# Mutating a nanobody against a GIY-YIG nuclease family protein

The target, a GIY-YIG nuclease family protein from Rhodobacterales: MAIDRRAARAAWKQRDEIWTIYAARTGGQVWVGVTRDVEAIRNRLSFTLRMQDCRTKGMQAAWDGNLEIEALEELDPTLSPMARRDTAQERRDHWCETLGATAIEA

The starting nanobody, numbered sequentially along its chain: EVQLVESGGGLVQTGGSLRLSCTASGSISRVIAMGWYRQVPGTQYELVAGIRRDGRIKYEDSVKGRFTISRDNAKNTLYLQMNSLKPEDTGMYYCAGLFEGQPSLSWGQGTQVTVSS

Predicted starting complex, target first:
């Protein structure tokens, strides 16, 4: 069945491109970013904060020894690559407004 | 993605020493930072020691003066010299590294350190 093979290929490709809008919280402040892997971002931010080398604007200065990561929204995996990039930025900015957060630049 | 492989763990008596090694599949001269985590039974993962590209080193307070982190860029290897070992140092030790052009932290599979009384 041709539809099954196309659907399987699309699902396989889309799984690798599931983008998530996330919030990072430390020191009473909130940042919002986009990631393909929430656990990878948790580990990266935690490691760089502990090494005093976090490059996210303002985060190192705010760090209080605790870091919380929350997944806010998964983007539609059927979006084209360009539409996904545009949608990710729009959704990140929406969540920044909603939470009073600093945007994490790509 | 850079792969990390640890070695050098084992069983040692209190007061003894071990040297852990972590070999990377790529050049560590371009690493942003590397370090050693441990998971002591009943605890969360803790960063024990880390070294930045610029050479700045961080140690957990409980290991300062006993552990020494170093790297050999020519061998693509990170070391942790552990002296004056105590039973509370028992745990699984993991090498971790953040490399240029890689969004994810690389982790090794870990090497067991057991310190007997």
């Amino acid at each position: 069945m041709a539809i099954d093979r196309r659907a399987a290929r699309a699902a396989w490709k889309q799984r690798d491109e599931i983008w998530t809008i996330y919030a990072a919280r430390t020191g009473g402040q909130v940042w919002v970013g986009v990631t393909r892997d929430v656990e990878a971002i948790r580990n990266r931010l935690s490691f760089t904060l502990r090494m005093q080398d976090c490059r996210t604007k303002g985060m190192q200065a705010a760090w209080d020894g605790n870091l919380e990561i929350e997944a806010l929204e998964e983007l539609d995996p059927t979006l084209s690559p360009m539409a996904r990039r545009d949608t990710a930025q729009e959704r990140r900015d929406h969540w920044c407004e909603t939470l009073g957060a600093t945007a994490i630049e790509a | 993605e850079v792969q990390l492989v640890e070695s050098g763990g084992g069983l040692v008596q209190t007061g003894g020493s071990l040297r852990l090694s972590c070999t990377a599949s790529g050049s560590i001269s371009r690493v942003i930072a590397m370090g050693w985590y441990r998971q002591v039974p009943g605890t969360q993962y803790e960063l024990v020691a880390g070294i930045r590209r610029d050479g700045r080193i961080k140690y957990e307070d409980s290991v300062k003066g006993r552990f020494t982190i170093s790297r050999d860029n020519a061998k693509n290897t990170l070391y942790l010299q552990m002296n004056s070992l105590k039973p509370e140092d028992t745990g699984m030790y993991y090498c971790a590294g953040l490399f240029e052009g890689q969004p994810s932290l690389s982790w090794g599979q870990g090497t067991q350190v057991t310190v007997s009384s």

All structures and binding changes here are computed, not measured.

## M34V

Is M34V predicted to hurt binding?

Yes, it is. In the binder's CDR1, M34 only grazes target F47, and valine grazes both F47 and M51. The neighbouring binder A33 also gains contact with target M51. These contacts do not explain the loss, and the starting design remains the running best.

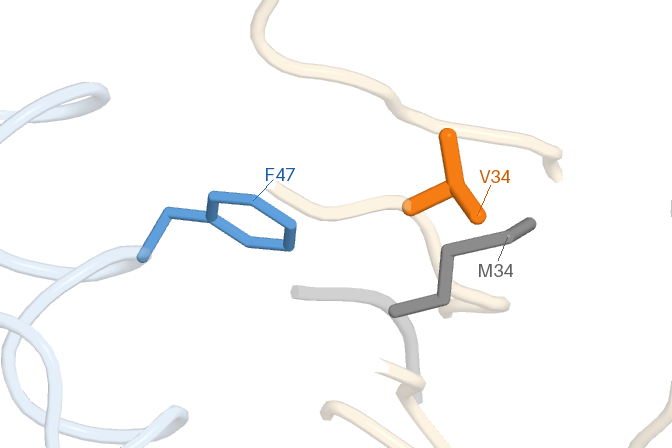
M34V near target F47, with the old side chain gray, the new one orange and the target blue. These views use one predicted model apiece and draw its polar contacts as dashes; the text counts only contacts that most of the models share.

## A33E

With A33E in the binder, would the modelled complex be more or less stable?

Much less stable. A33 in CDR1 rests against target F47, whereas the glutamate variant has no reliable pose. A larger, charged side chain probably fits poorly against that nonpolar ring, so alanine stays.

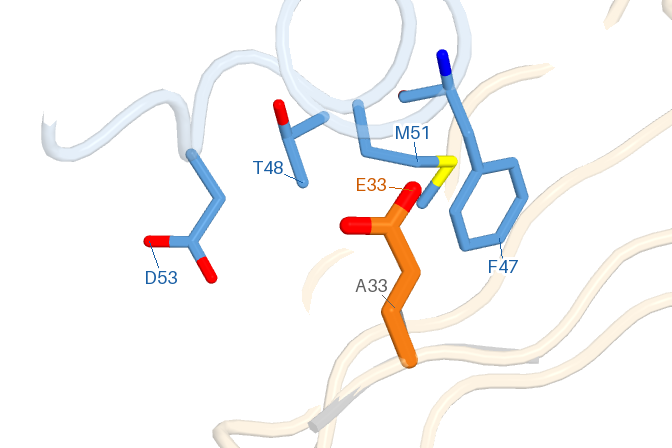
A33E overlaid on the earlier pose, with target F47, T48, M51 and D53.

## P103D

Does P103D improve predicted binding?

No, it is roughly neutral. Both proline and aspartate at this CDR3 position hydrogen-bond to target R44 through their backbone, which may explain the tolerance. Elsewhere, binder R52 loses its salt bridge to target D53. The running best keeps proline.

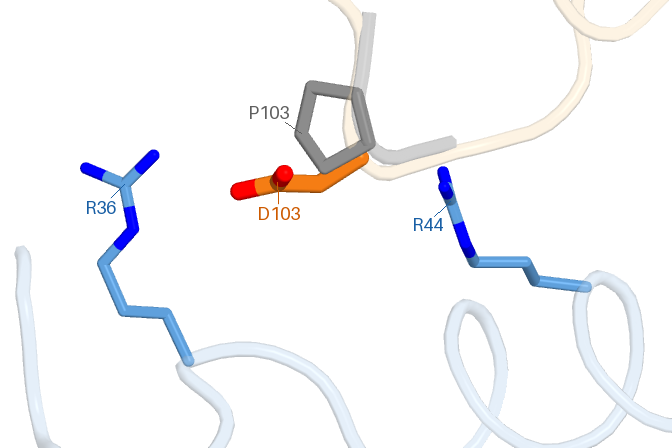
P103D with target R36 and R44.

## G50N and S104D

Before ordering the G50N/S104D variant, should I expect better or worse binding than the running best?

Far worse. Binder G50 in CDR2 lightly brushes target M51, and S104 in CDR3 brushes target A40. The variant cannot be placed with confidence. Asparagine may crowd the methionine, or aspartate may be poorly accommodated, but their effects cannot be separated. Neither is kept.

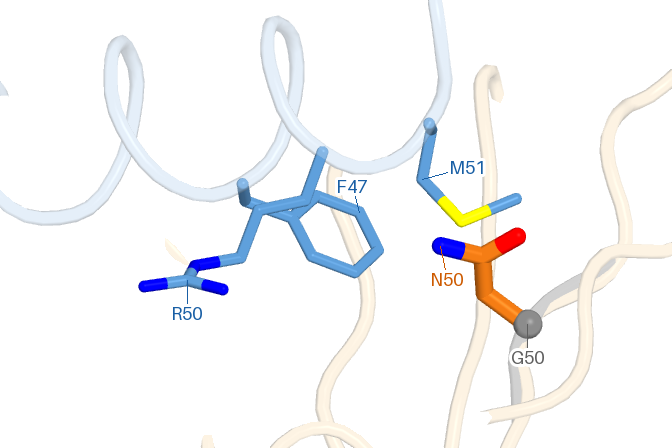
G50N overlaid on the earlier pose, with target F47, R50 and M51.

## R52K and L98P

If R52K and L98P were the only differences from the running best, would predicted binding stay the same?

No, it would fall sharply. In CDR2, R52 lies against target M51 and D53, hydrogen-bonds to the Q52 backbone and forms a salt bridge with D53. In CDR3, L98 contacts target R44 and F47. No dependable pose emerges for the variant. Lysine keeps the charge but loses arginine's broad hydrogen-bonding head, while proline restricts the backbone. Either could matter, and both are dropped.

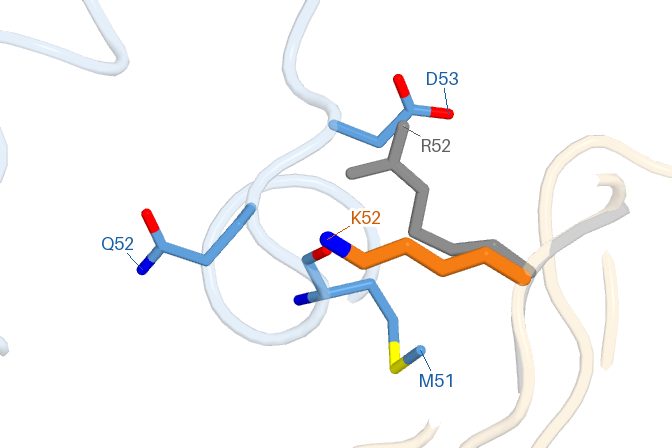
R52K overlaid on the earlier pose, with target M51, Q52 and D53.

## M34V and G35S

Are M34V and G35S together expected to hurt binding?

Yes. Both CDR1 positions originally graze target F47. Valine adds a light touch on target M51, and serine presses against both residues. The pose shifts: binder L47 leaves target F47, and binder R53 nears the like-charged target R55. Binder R52 loses its salt bridge and moves its hydrogen bond from the backbone of target Q52 to that of M51. M34V is already unfavorable alone, so serine's share is unclear, and the pair is discarded.

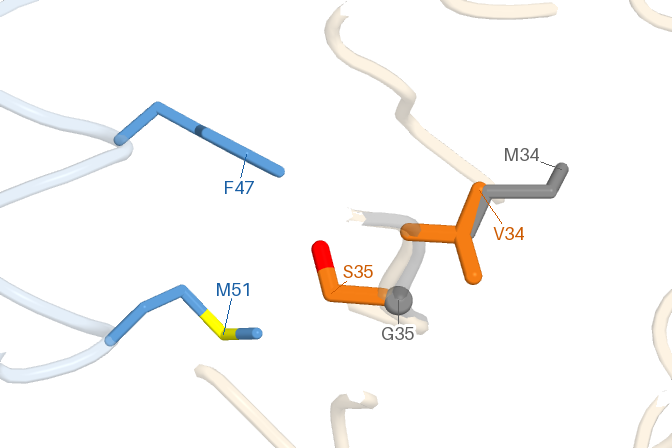
G35S and M34V by target F47 and M51, with the old binder overlaid on the new pose.

## L98S and P103K

Would L98S with P103K make the predicted complex more or less stable?

Less stable. In the running best, these CDR3 positions supply packing against target R44 and F47 and a backbone hydrogen bond to R44. The variant's pose is uncertain. Serine may cover the ring too little, or lysine may repel the target's arginine. The running best is unchanged.

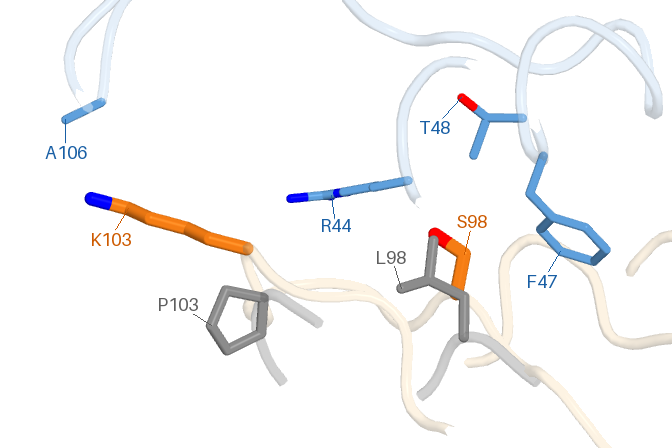
L98S and P103K with target R44, F47, T48 and A106.

## G35K and I51P

Do G35K and I51P improve computed binding?

No, they make it far worse. G35 in CDR1 just reaches target F47, and I51 in CDR2 just reaches target M51. The variant has no trustworthy pose. Lysine brings bulk and charge to a nonpolar patch, and proline could distort the binder's strand, so either may be responsible. Both are set aside.

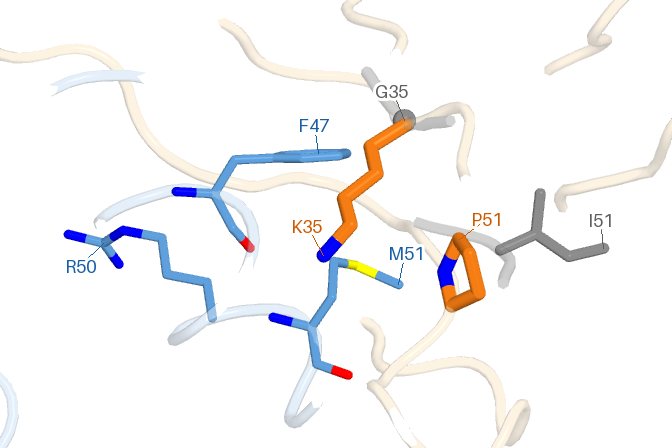
G35K and I51P overlaid on the earlier pose, with target F47, R50 and M51.

## I32V and L105K

If I order the I32V/L105K variant, is it predicted to bind better or worse than the running best?

Much worse. I32 in CDR1 skims target D53, while L105 in CDR3 sits against target N43 and F47. The variant's placement is unresolved. Replacing leucine with a charge beside the ring seems the likelier cause, though neither mutation is tested alone. Neither carries forward.

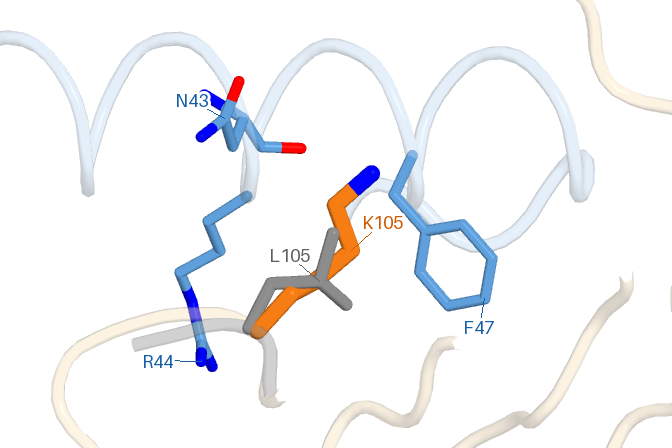
L105K overlaid on the earlier pose, with target N43, R44 and F47.

## R56W

With R56W as the only change, would predicted binding remain the same?

No, it would increase. R56 in CDR2 hardly reaches target M51, but tryptophan packs against both M51 and Q52. Its broad ring plausibly covers the methionine better than a flexible, charged chain does. Binder R52 gains a hydrogen bond to the target M51 backbone and loses its salt bridge to D53, while binder L47 and K58 lose their packing on M51. This candidate becomes the running best.

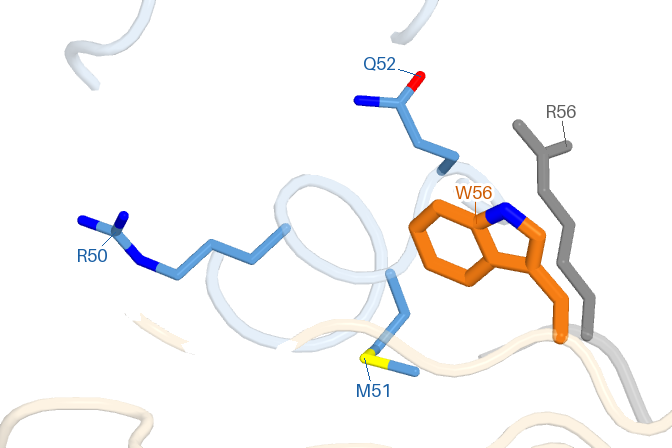
R56W with target R50, M51 and Q52.

## I32G and R52Q

Do I32G and R52Q hurt predicted binding?

Yes, severely. Glycine gives up CDR1's faint contact with target D53. In CDR2, glutamine keeps the hydrogen bond to the target M51 backbone but loses the one to Q52, and packs against D53 instead of M51. Binder W56 also loses its packing on target M51, although binder L47 regains it. The weakened CDR2 contacts may explain the drop, but glycine could contribute. The running best keeps only R56W.

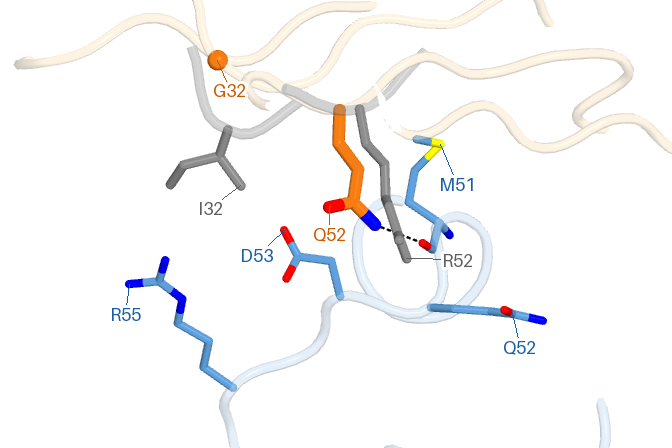
R52Q and I32G with target M51, Q52, D53 and R55.

## G35S and I51N

With G35S and I51N added, would the modelled complex be more or less stable?

Far less stable. Serine in CDR1 turns a slight touch on target F47 into packing, and asparagine in CDR2, like isoleucine, only skims target M51. The pose moves, bringing binder Q44, Y94 and A96 against target A2, R5 and F47, respectively. Serine may displace the ring, or asparagine may unsettle the nanobody's core. Neither is retained.

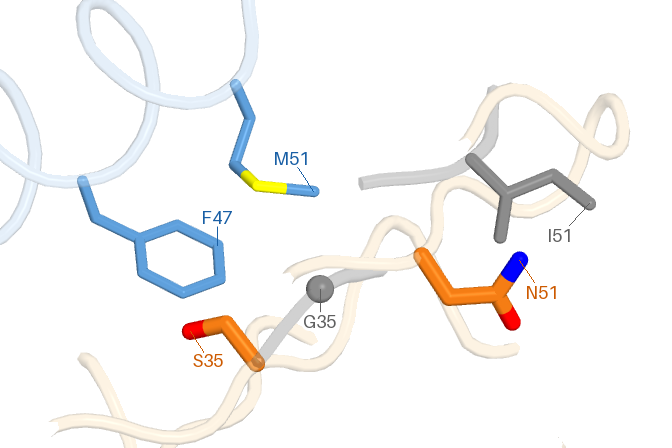
G35S and I51N with target F47 and M51.

## R52F

Is R52F predicted to improve binding?

No, it makes binding far worse. Binder R52 now packs against target M51 and hydrogen-bonds to the backbone of M51 and Q52. Phenylalanine cannot donate those bonds, and the variant yields no convincing pose. This lone mutation suggests that nonpolar bulk cannot replace arginine's polar contacts, so arginine stays.

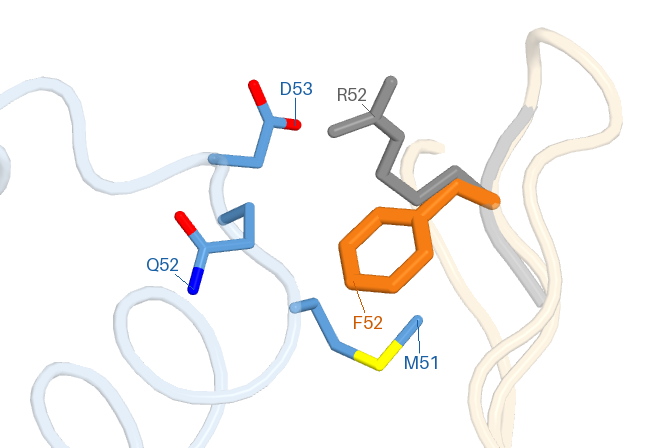
R52F overlaid on the earlier pose, with target M51, Q52 and D53.

## I32Y and R52S

I am considering ordering the I32Y/R52S variant. Is it expected to bind better or worse than the running best?

Far worse. Tyrosine enlarges a CDR1 residue that grazes target D53, and serine is probably too short for arginine's bonds to the backbone of target M51 and Q52. No reliable pose is found. The result fits the other replacements of binder R52, though tyrosine's part is unknown. Both are dropped.

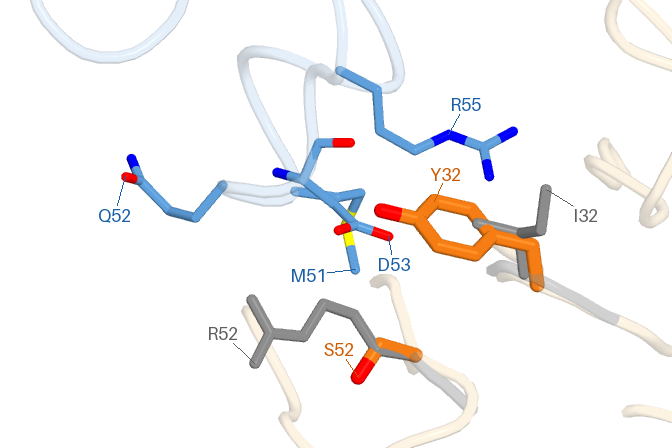
R52S and I32Y overlaid on the earlier pose, with target M51, Q52, D53 and R55.

## G35I

If G35I were the only difference from the running best, would computed binding hold steady?

No, it would decrease. Where CDR1's glycine hardly meets target F47, isoleucine presses on F47 and M51, and the pose shifts. Binder K58 gains a hydrogen bond to the target R50 backbone, but binder L47 loses R50, and binder P103 loses its bond to target R44. Glycine probably leaves room for the ring, consistent with the serine and lysine candidates, and it stays.

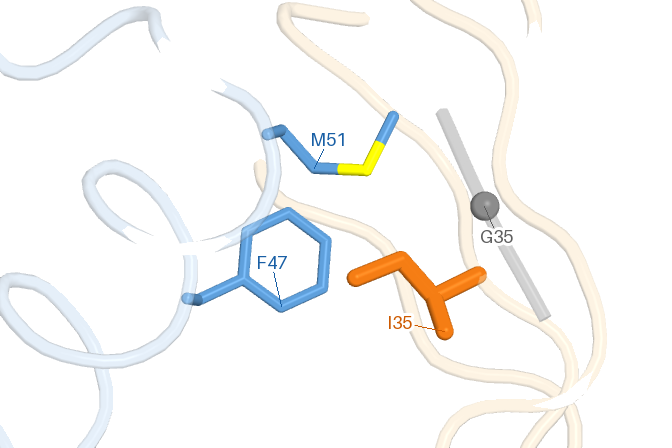
G35I with target F47 and M51.

## L98Q

Does L98Q hurt modelled binding?

No, it is essentially unchanged. Leucine in CDR3 contacts target R44 and F47, while glutamine keeps only F47. A side chain long enough to meet the ring may suffice, even with a polar tip. The running best retains leucine.

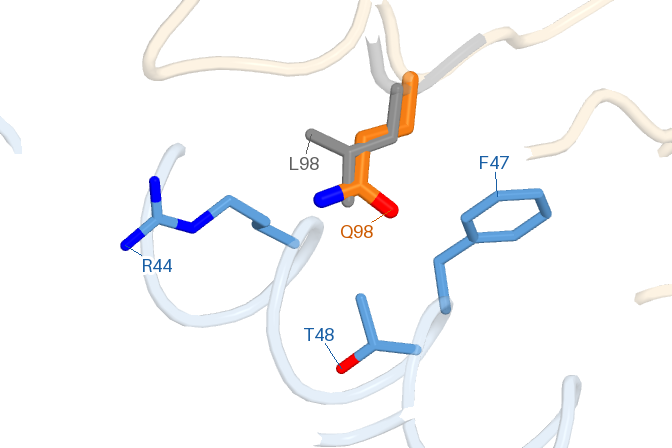
L98Q with target R44, F47 and T48.

## A33Y and G50M

Would A33Y and G50M leave the predicted complex more or less stable?

Much less stable. A33 in CDR1 lies against target F47, and G50 in CDR2 brushes target M51. The variant cannot be positioned reliably. Both mutations add bulk, so crowding is plausible, as with the earlier replacements at these positions. Which matters more is unknown, and neither is kept.

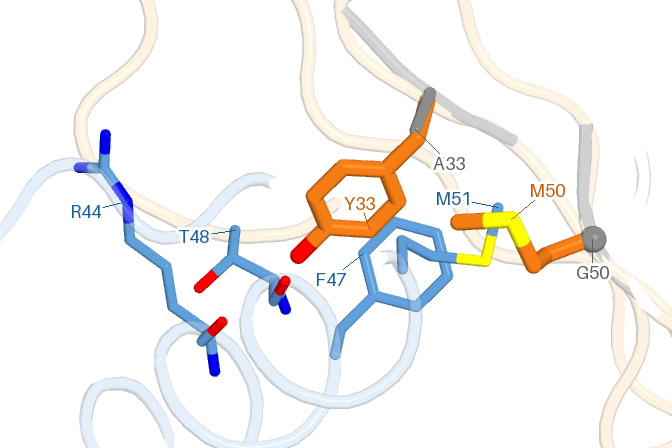
A33Y and G50M overlaid on the earlier pose, with target R44, F47, T48 and M51.

## I32R and K58A

Do I32R and K58A improve predicted binding?

Yes. In CDR1, isoleucine only skims target D53, whereas arginine forms a salt bridge with it and hydrogen-bonds to its backbone. The arginine also lies against target R55, despite their like charges. In CDR2, lysine grazes target R50 and M51, while alanine packs on M51. Binder A33 gains contact with target M51, and binder E100 forms a salt bridge with target R55. Charge pairing and a closer fit may both help, but neither mutation is isolated. Both join the running best.

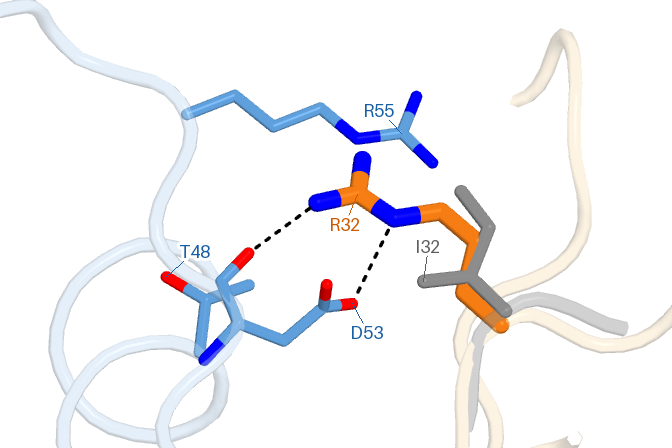
I32R with target T48, D53 and R55.

## What the predictions favor

The best design carries I32R, R56W and K58A. Its predicted binding is far better than the start's, with moderate confidence in the modelled interface.

Its sequence is: EVQLVESGGGLVQTGGSLRLSCTASGSISRVRAMGWYRQVPGTQYELVAGIRRDGWIAYEDSVKGRFTISRDNAKNTLYLQMNSLKPEDTGMYYCAGLFEGQPSLSWGQGTQVTVSS

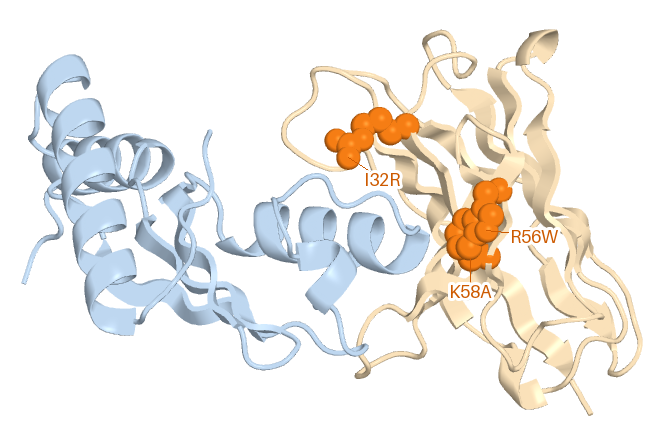
The final complex, with the target pale blue, the binder pale orange and the mutated side chains as orange spheres.

On the target's helix, the predictions favor a largely nonpolar cradle for F47, formed by binder A33, Y37, L47, L98 and L105, with glutamine tolerated at 98. Target M51 suits a broad aromatic at binder position 56, alongside small residues at 33 and possibly 58. Target R44 pairs with the binder's backbone at 103, where proline and aspartate both serve.

The target's adjoining loop calls for polar partners. The predictions favor arginine at binder position 52 for the backbone of target M51 and Q52, and the best design matches target D53 and R55 with binder R32 and E100.

They disfavor replacing binder R52, shortening binder M34 to valine, or enlarging binder positions 33 and 35. On evidence from paired mutations only, they also argue against bulk at binder position 50, proline or asparagine at 51, and lysine at 105. Extra contact near target F47 appears to be of little use when it pushes the binder out of place.